Side-chain swaps in a minibinder against RicR

The target was the copper-sensing transcriptional repressor RicR.

Target sequence: MTAAHGYTQQKDNYAKRLRRVEGQVRGIARMIEEDKYCIDVLTQISAVTSALRSVALNLLDEHLSHCVTRAVAEGGPGADGKLAEASAAIARLVRS

Starting binder sequence: MSIKEKAEELAKLYLEYAKNSKSAEEVIEIARKLLKLLEEGTEENKEFINYFLKYVKKVIKERQ

The predicted pose of the binder on its target:
Amino acid sequence: MTAAHGYTQQKDNYAKRLRRVEGQVRGIARMIEEDKYCIDVLTQISAVTSALRSVALNLLDEHLSHCVTRAVAEGGPGADGKLAEASAAIARLVRS
Amino acid sequence: MSIKEKAEELAKLYLEYAKNSKSAEEVIEIARKLLKLLEEGTEENKEFINYFLKYVKKVIKERQ
């Protein structure tokens, strides 16, 4: 429970950013319903994609910092498990 | 050096730093370098990251 307060604040930040993206996506759907110009729609899609990627990179940076700190503290086979977990997370973003 | 050789050299350093409890910052710095390469998103950067990750996975598997 030592990080519960900090974790709560970070969760609120991520949730707020994602709720903003949710609103942006709904706005894009309305643009299509209103027959807005295709390039304007694509511009908004690009903005949403960039916002999501930013959240994903921030989450991964936080995750890697925790995984690495734990791996160094544990040493031995425990470190290998944490490094493998970090590697898998990076691989997931490379594929996305 | 080739992309593969450069990636594998960095992966070796990453794994060596991970063995040392006093080297956490160096390990984090290497991980963040990969994130910067991924953010740039070039095919060359993705190739580098894939070789890095493949090497790390291989070494960890060999230790088991």
């Amino acid at each position: 429970m030592t990080a519960a307060h900090g974790y709560t604040q970070q969760k609120d930040n991520y949730a707020k950013r994602l709720r903003r993206v949710e609103g942006q996506v709904r706005g894009i759907a309305r643009m299509i319903e209103e027959d807005k110009y295709c390039i304007d729609v694509l511009t908004q899609i690009s903005a949403v994609t960039s916002a999501l990627r930013s959240v994903a990179l921030n989450l991964l940076d936080e995750h890697l910092s925790h995984c690495v700190t734990r791996a160094v503290a544990e040493g031995g086979p425990g470190a290998d498990g944490k490094l493998a977990e970090a590697s898998a997370a990076i691989a997931r973003l490379v594929r996305s | 050096m080739s992309i593969k050789e450069k990636a594998e050299e960095l992966a070796k350093l990453y794994l060596e730093y991970a063995k040392n409890s006093k080297s956490a910052e160096e390990v984090i710095e290497i991980a963040r370098k990969l994130l910067k390469l991924l953010e740039e998103g070039t095919e060359e950067n993705k190739e580098f990251i894939n070789y890095f990750l493949k090497y790390v996975k291989k070494v960890i598997k060999e230790r088991q």

All structures and binding outcomes here were predicted by computer, not measured.

The first step swapped A to G at position 7, N to E at position 50 and L to D at position 53 of the binder; predicted binding was roughly preserved. The starting design had no reliable placement on the target, and neither did this variant of its first and third helices, so there were no contacts to compare. The start remained the incumbent, the design on which the next swaps were made.

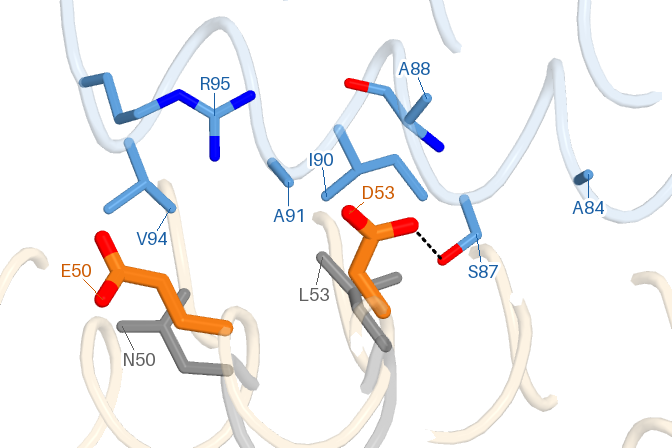
L to D at position 53 and N to E at position 50, with old side chains gray, new ones orange, and target residues, including S87, I90, A91 and V94, blue. Dashes in these pictures mark polar contacts in a single prediction; the text follows the consensus of the predictions, so the two can differ.

Introducing L to M at position 38 and E to Y at position 39 brought a decline in predicted binding. These neighbours on the second helix gained a more flexible hydrophobic side chain and an aromatic ring in place of an acid. The binding mode was still uncertain, so contacts could not explain the drop, and neither swap was kept.

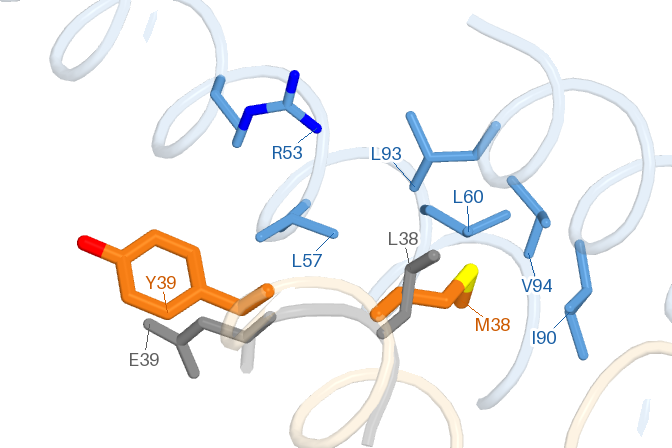
L to M at position 38 and E to Y at position 39, with target R53, L57, L93 and V94.

The computed effect of L to H at position 38 with L to F at position 53 was negative. One leucine became more polar and the other bulkier, again without a dependable model of the complex. Both steps that replaced binder L38 had now fared worse, although neither changed it alone.

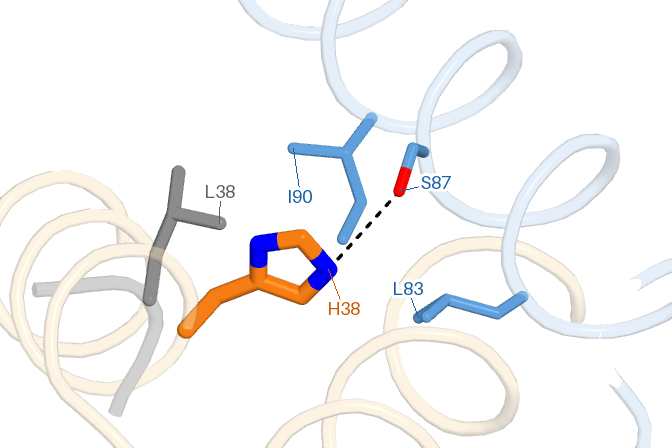
L to H at position 38, with the old binder laid onto the new pose and target L83, S87 and I90 drawn.

Swapping V to F at position 27 and L to Q at position 53 was predicted to disfavor complex formation. This put a large ring on the second helix and a polar amide on the third. Either might have disturbed hydrophobic packing, but there was no trustworthy geometry to check that against.

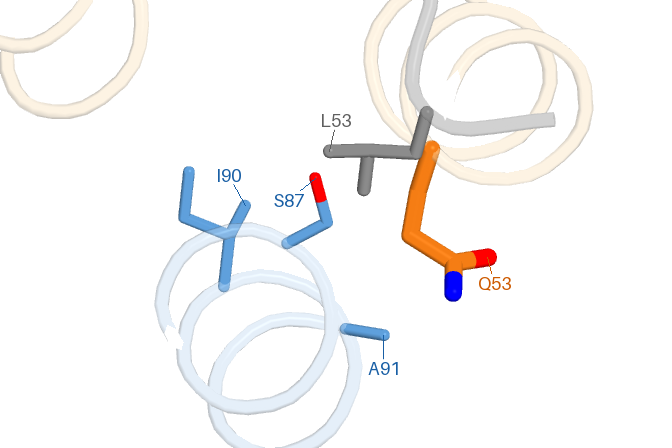
L to Q at position 53, with target S87, I90 and A91.

After E to K at position 29, the expected affinity was about the same. Reversing this charge on the second helix left the binder's placement unresolved, and the start stayed the incumbent.

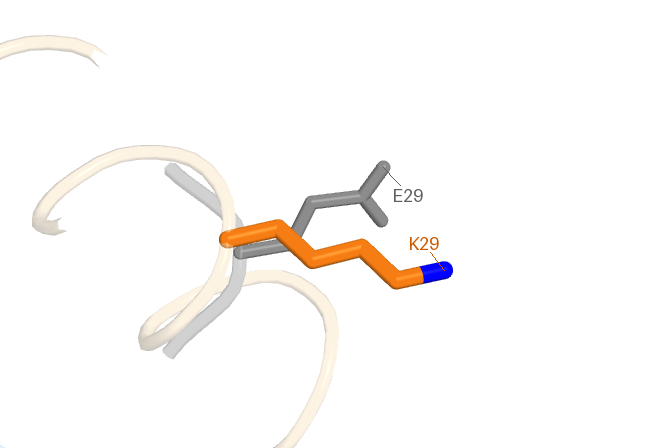
E to K at position 29, with no target residue near enough to draw.

With S to Y at position 21, L to R at position 35 and V to K at position 56 in place, the binder was modelled as binding worse. A loop serine became aromatic, and two hydrophobic helix residues became positively charged. Such charges are costly if buried, but without a settled pose the cause remained open.

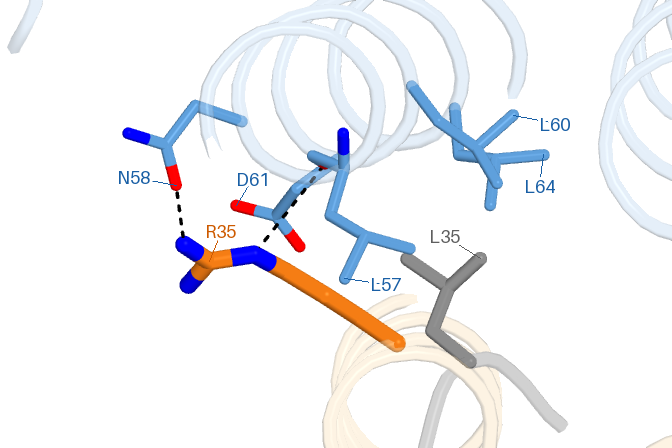
L to R at position 35, with target L57, L60, D61 and L64.

The next mutant carried K to D at position 57; predicted binding was greatly enhanced. The binder now took up a well-defined position, its second and third helices lying against helices of the target. Binder D57, on the third helix, only grazed target S87, which hardly accounted for so large a gain. Perhaps the long, positive lysine had been sterically or electrostatically incompatible with this arrangement, and the short acid removed the obstacle. This variant became the incumbent.

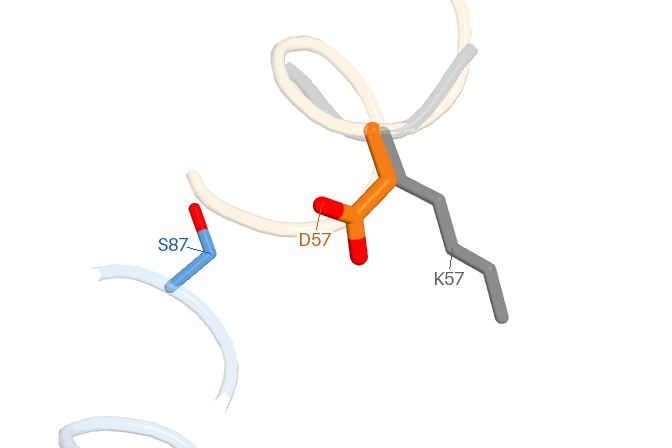
K to D at position 57, with target S87.

Introducing N to I at position 20 gave no real shift in computed binding. The loop asparagine had just brushed target V72, and isoleucine did the same. Added hydrophobicity presumably bought little at a position so far out on the rim, and the swap was not kept.

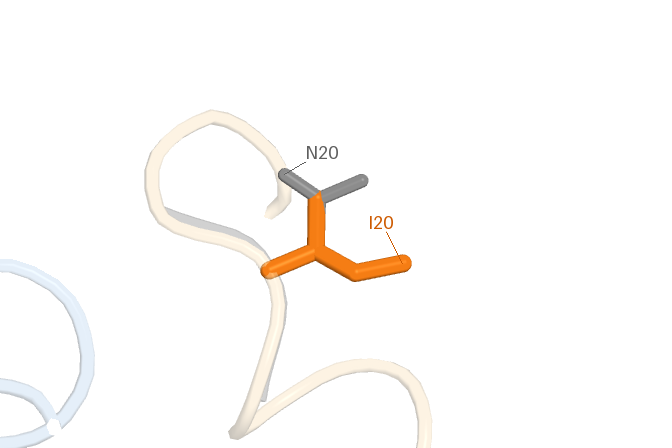
N to I at position 20, with no target residue close enough to be shown.

The effect of A to Y at position 24, L to A at position 35 and L to M at position 53 on predicted binding was strongly negative. In the incumbent, binder A24 sat against target V72, binder L35 against target L60, D61 and L64, and binder L53 against target S87, I90 and A91. The variant could no longer be placed reliably. Tyrosine may have crowded a spot suited to a methyl group, alanine may have left a cavity, and methionine may have fitted less snugly, but the step did not separate these possibilities.

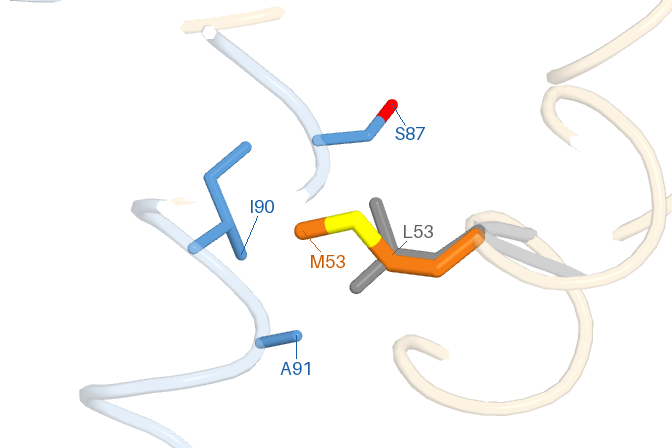
L to M at position 53, with the variant laid onto the earlier design's pose beside target S87, I90 and A91.

Swapping L to F at position 35 and L to V at position 38 was expected to disfavor complex formation heavily. Next to the patch held by binder L35, binder L38 had nestled against target L57, L93 and V94 and made a backbone hydrogen bond to target R53. The defined pose was lost even though both replacements were hydrophobic. That suggested shape mattered at one or both sites: phenylalanine is larger and flatter than leucine, while valine is shorter and less comfortable in a helix.

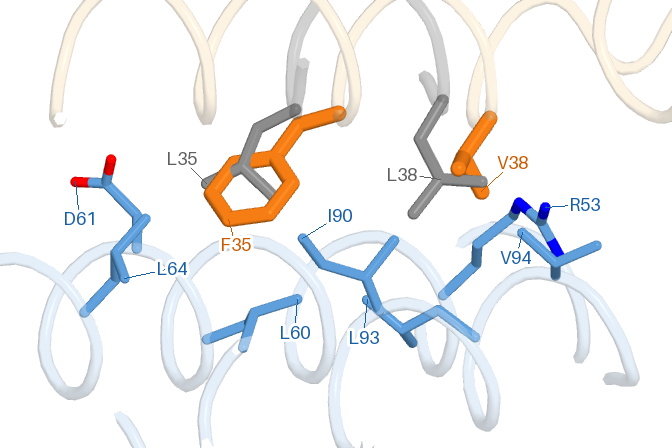
L to F at position 35 and L to V at position 38, with target R53, L60, L64, L93 and V94.

After K to Y at position 46, the modelled affinity was far lower. Binder K46, on the third helix, had leaned on target V94, whereas the tyrosine variant had no convincing binding mode. As this was a lone swap, the loss belonged to it. Lysine can lay its flexible methylenes over a valine while keeping its charge in water, and a rigid ring probably could not reproduce that fit, though losing the charge may also have mattered.

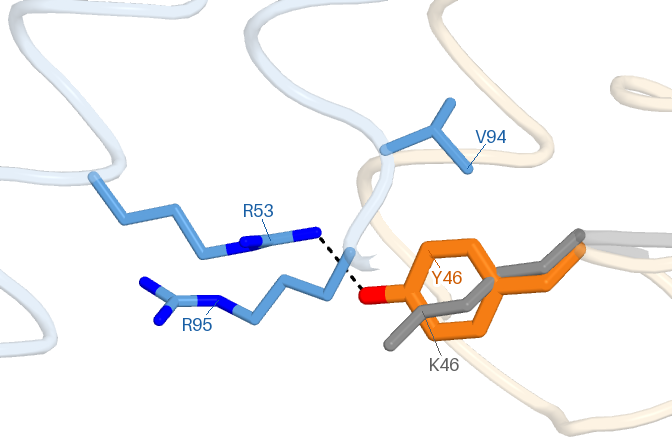
K to Y at position 46, with target R53, V94 and R95.

With S to M at position 21 and R to E at position 32, the design was predicted to bind much worse. Binder S21 had made only glancing contact with target V72, but binder R32, on the second helix, had formed a salt bridge with target D61 and a hydrogen bond to target S65. The variant's placement became uncertain. The likelier culprit was the glutamate, which would have set one acid opposite another.

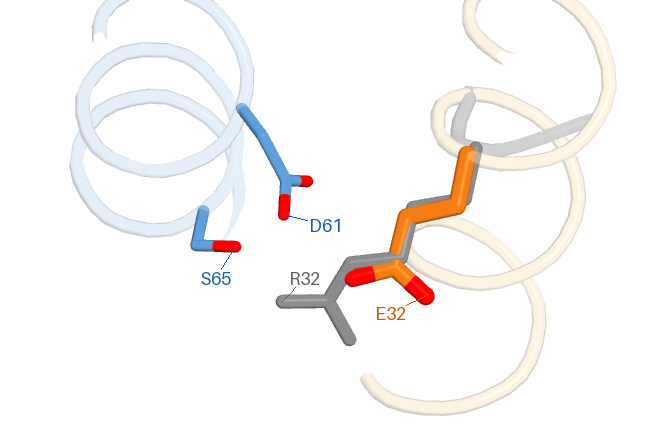
R to E at position 32, with target D61 and S65.

Another mutant combined R to Y at position 32 with R to Y at position 63; computed binding was sharply diminished. Each arginine had made a salt bridge, binder R32 with target D61 and binder R63, at the end of the third helix, with target D80. Neutral tyrosine could replace neither ion pair, which plausibly explained why no secure pose remained, although the share of each was unknown. The incumbent still differed from the start only by D57.

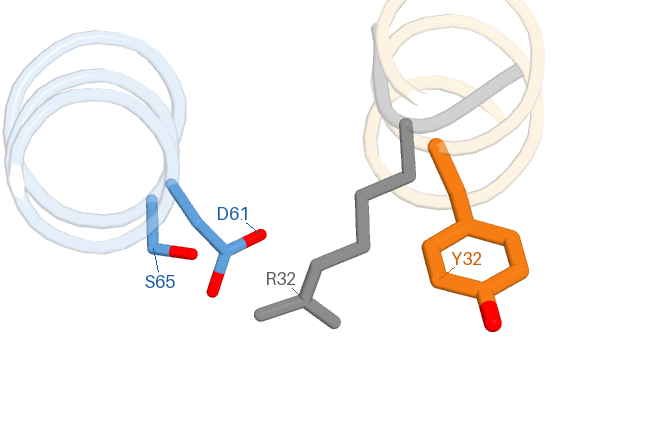
R to Y at position 32, with the variant laid onto the earlier design's pose beside target D61 and S65.

Introducing I to L at position 28 and A to L at position 31 improved predicted binding. Both lay on the second helix. Binder I28 had rested on target V68, while L28 lay against target S65 and T69. Binder A31 had scarcely reached target L64, while L31 packed against both that residue and target V68. The pair appeared to fill the space between the helices better, enough to outweigh losing the hydrogen bond from binder R32 to target S65 and the contact of binder I60 with target A84. Neither swap was tested alone, and both passed into the new incumbent.

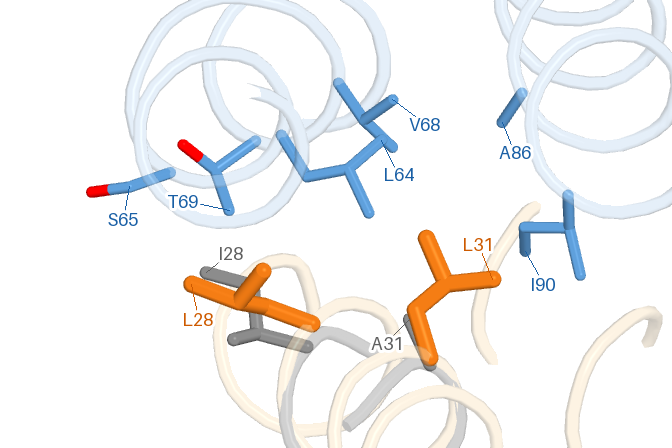
I to L at position 28 and A to L at position 31, with target L64, S65, V68 and T69.

The modelled effect of L to H at position 35 with N to L at position 50 on binding was severely negative. Binder L35 had been seated on target L60, D61 and L64, whereas binder N50 merely skimmed target V94. The variant had no dependable pose. A polar imidazole would suit those target leucines poorly, so histidine was the more probable cause, consistent with the other losses involving position 35. The incumbent stood.

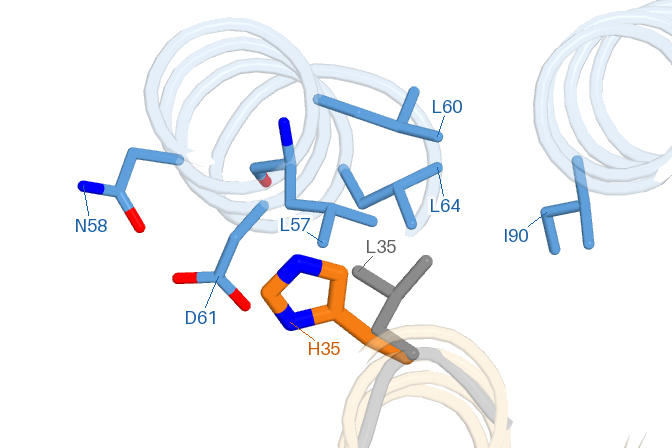
L to H at position 35, with the variant laid onto the earlier design's pose beside target L60, D61 and L64.

Swapping S to M at position 21, this time alone, was predicted to leave complex formation essentially unaffected. In this incumbent the loop serine lay against target A73; methionine lay against target V72 instead, and binder L31 lost its contact with target V68. The swap was not retained, but its neutrality supported the idea that E32 had done the damage when the two were paired, albeit in a different incumbent.

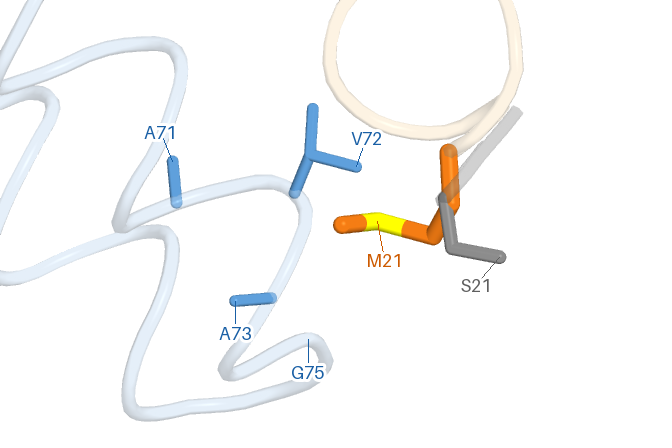
S to M at position 21, with target A71, V72, A73 and G75.

After Y to L at position 14, S to P at position 21 and S to K at position 23, the predicted affinity was higher. On the first helix, binder Y14 had packed against target L83, which L14 only grazed. In the loop, binder P21 kept the serine's contact with target A73, while binder K23 gave up a faint touch on target V72 and found no consistent partner. Binder I60 regained target A84, but binder A18 lost target L83 and binder L31 lost target V68. These contacts did not explain the gain. Proline may have stiffened the loop, or the smaller leucine may have let the helices settle differently, but no single swap could be credited. All three were kept.

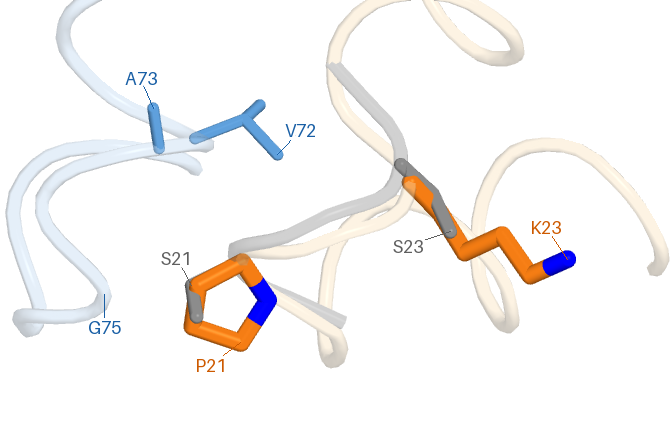
S to P at position 21 and S to K at position 23, with target V72, A73 and G75.

That variant was the best overall, with a confidently modelled interface and far better predicted binding than the start. It carried L14, P21, K23, L28, L31 and D57.

Final binder sequence: MSIKEKAEELAKLLLEYAKNPKKAEEVLEILRKLLKLLEEGTEENKEFINYFLKYVDKVIKERQ

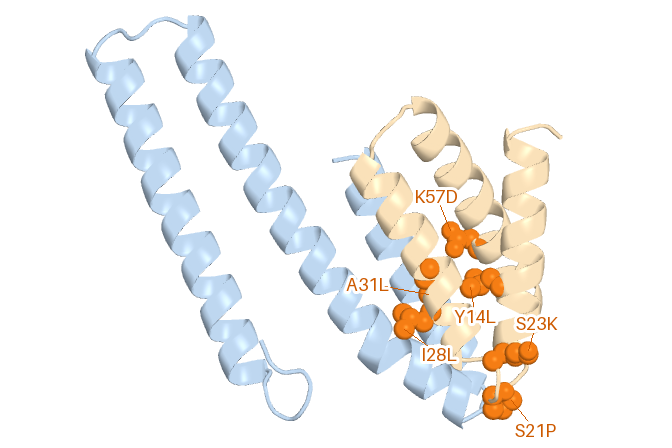
The whole final complex, with the target pale blue, the binder pale orange and the side chains that differ from the start as orange spheres.

Against RicR, the predictions favored a largely aliphatic face built from the binder's second and third helices. On the second, binder L28 and L31 met target L64, binder L35 covered target L60, D61, L64 and I90, and binder L38 met target L57, L93 and V94. Compact binder residues, P21, A24 and V27, fitted the patch around target V72 and A73. On the third helix, binder K46 and I49 lay on target V94, binder L53 on target S87, I90 and A91, and binder I60 on target D80, L83 and A84.

Around that face, the predictions favored arginines at binder positions 32 and 63, paired with target D61 and D80, and aspartate at position 57, which in the final model hydrogen-bonded to target S87. The clearest things to avoid, each shown by a single swap, were lysine at 57 and tyrosine at 46. Combined swaps argued less directly against giving up the salt bridges, adding bulk at 24, or trading the leucines at 35 and 38 for smaller, aromatic or polar side chains.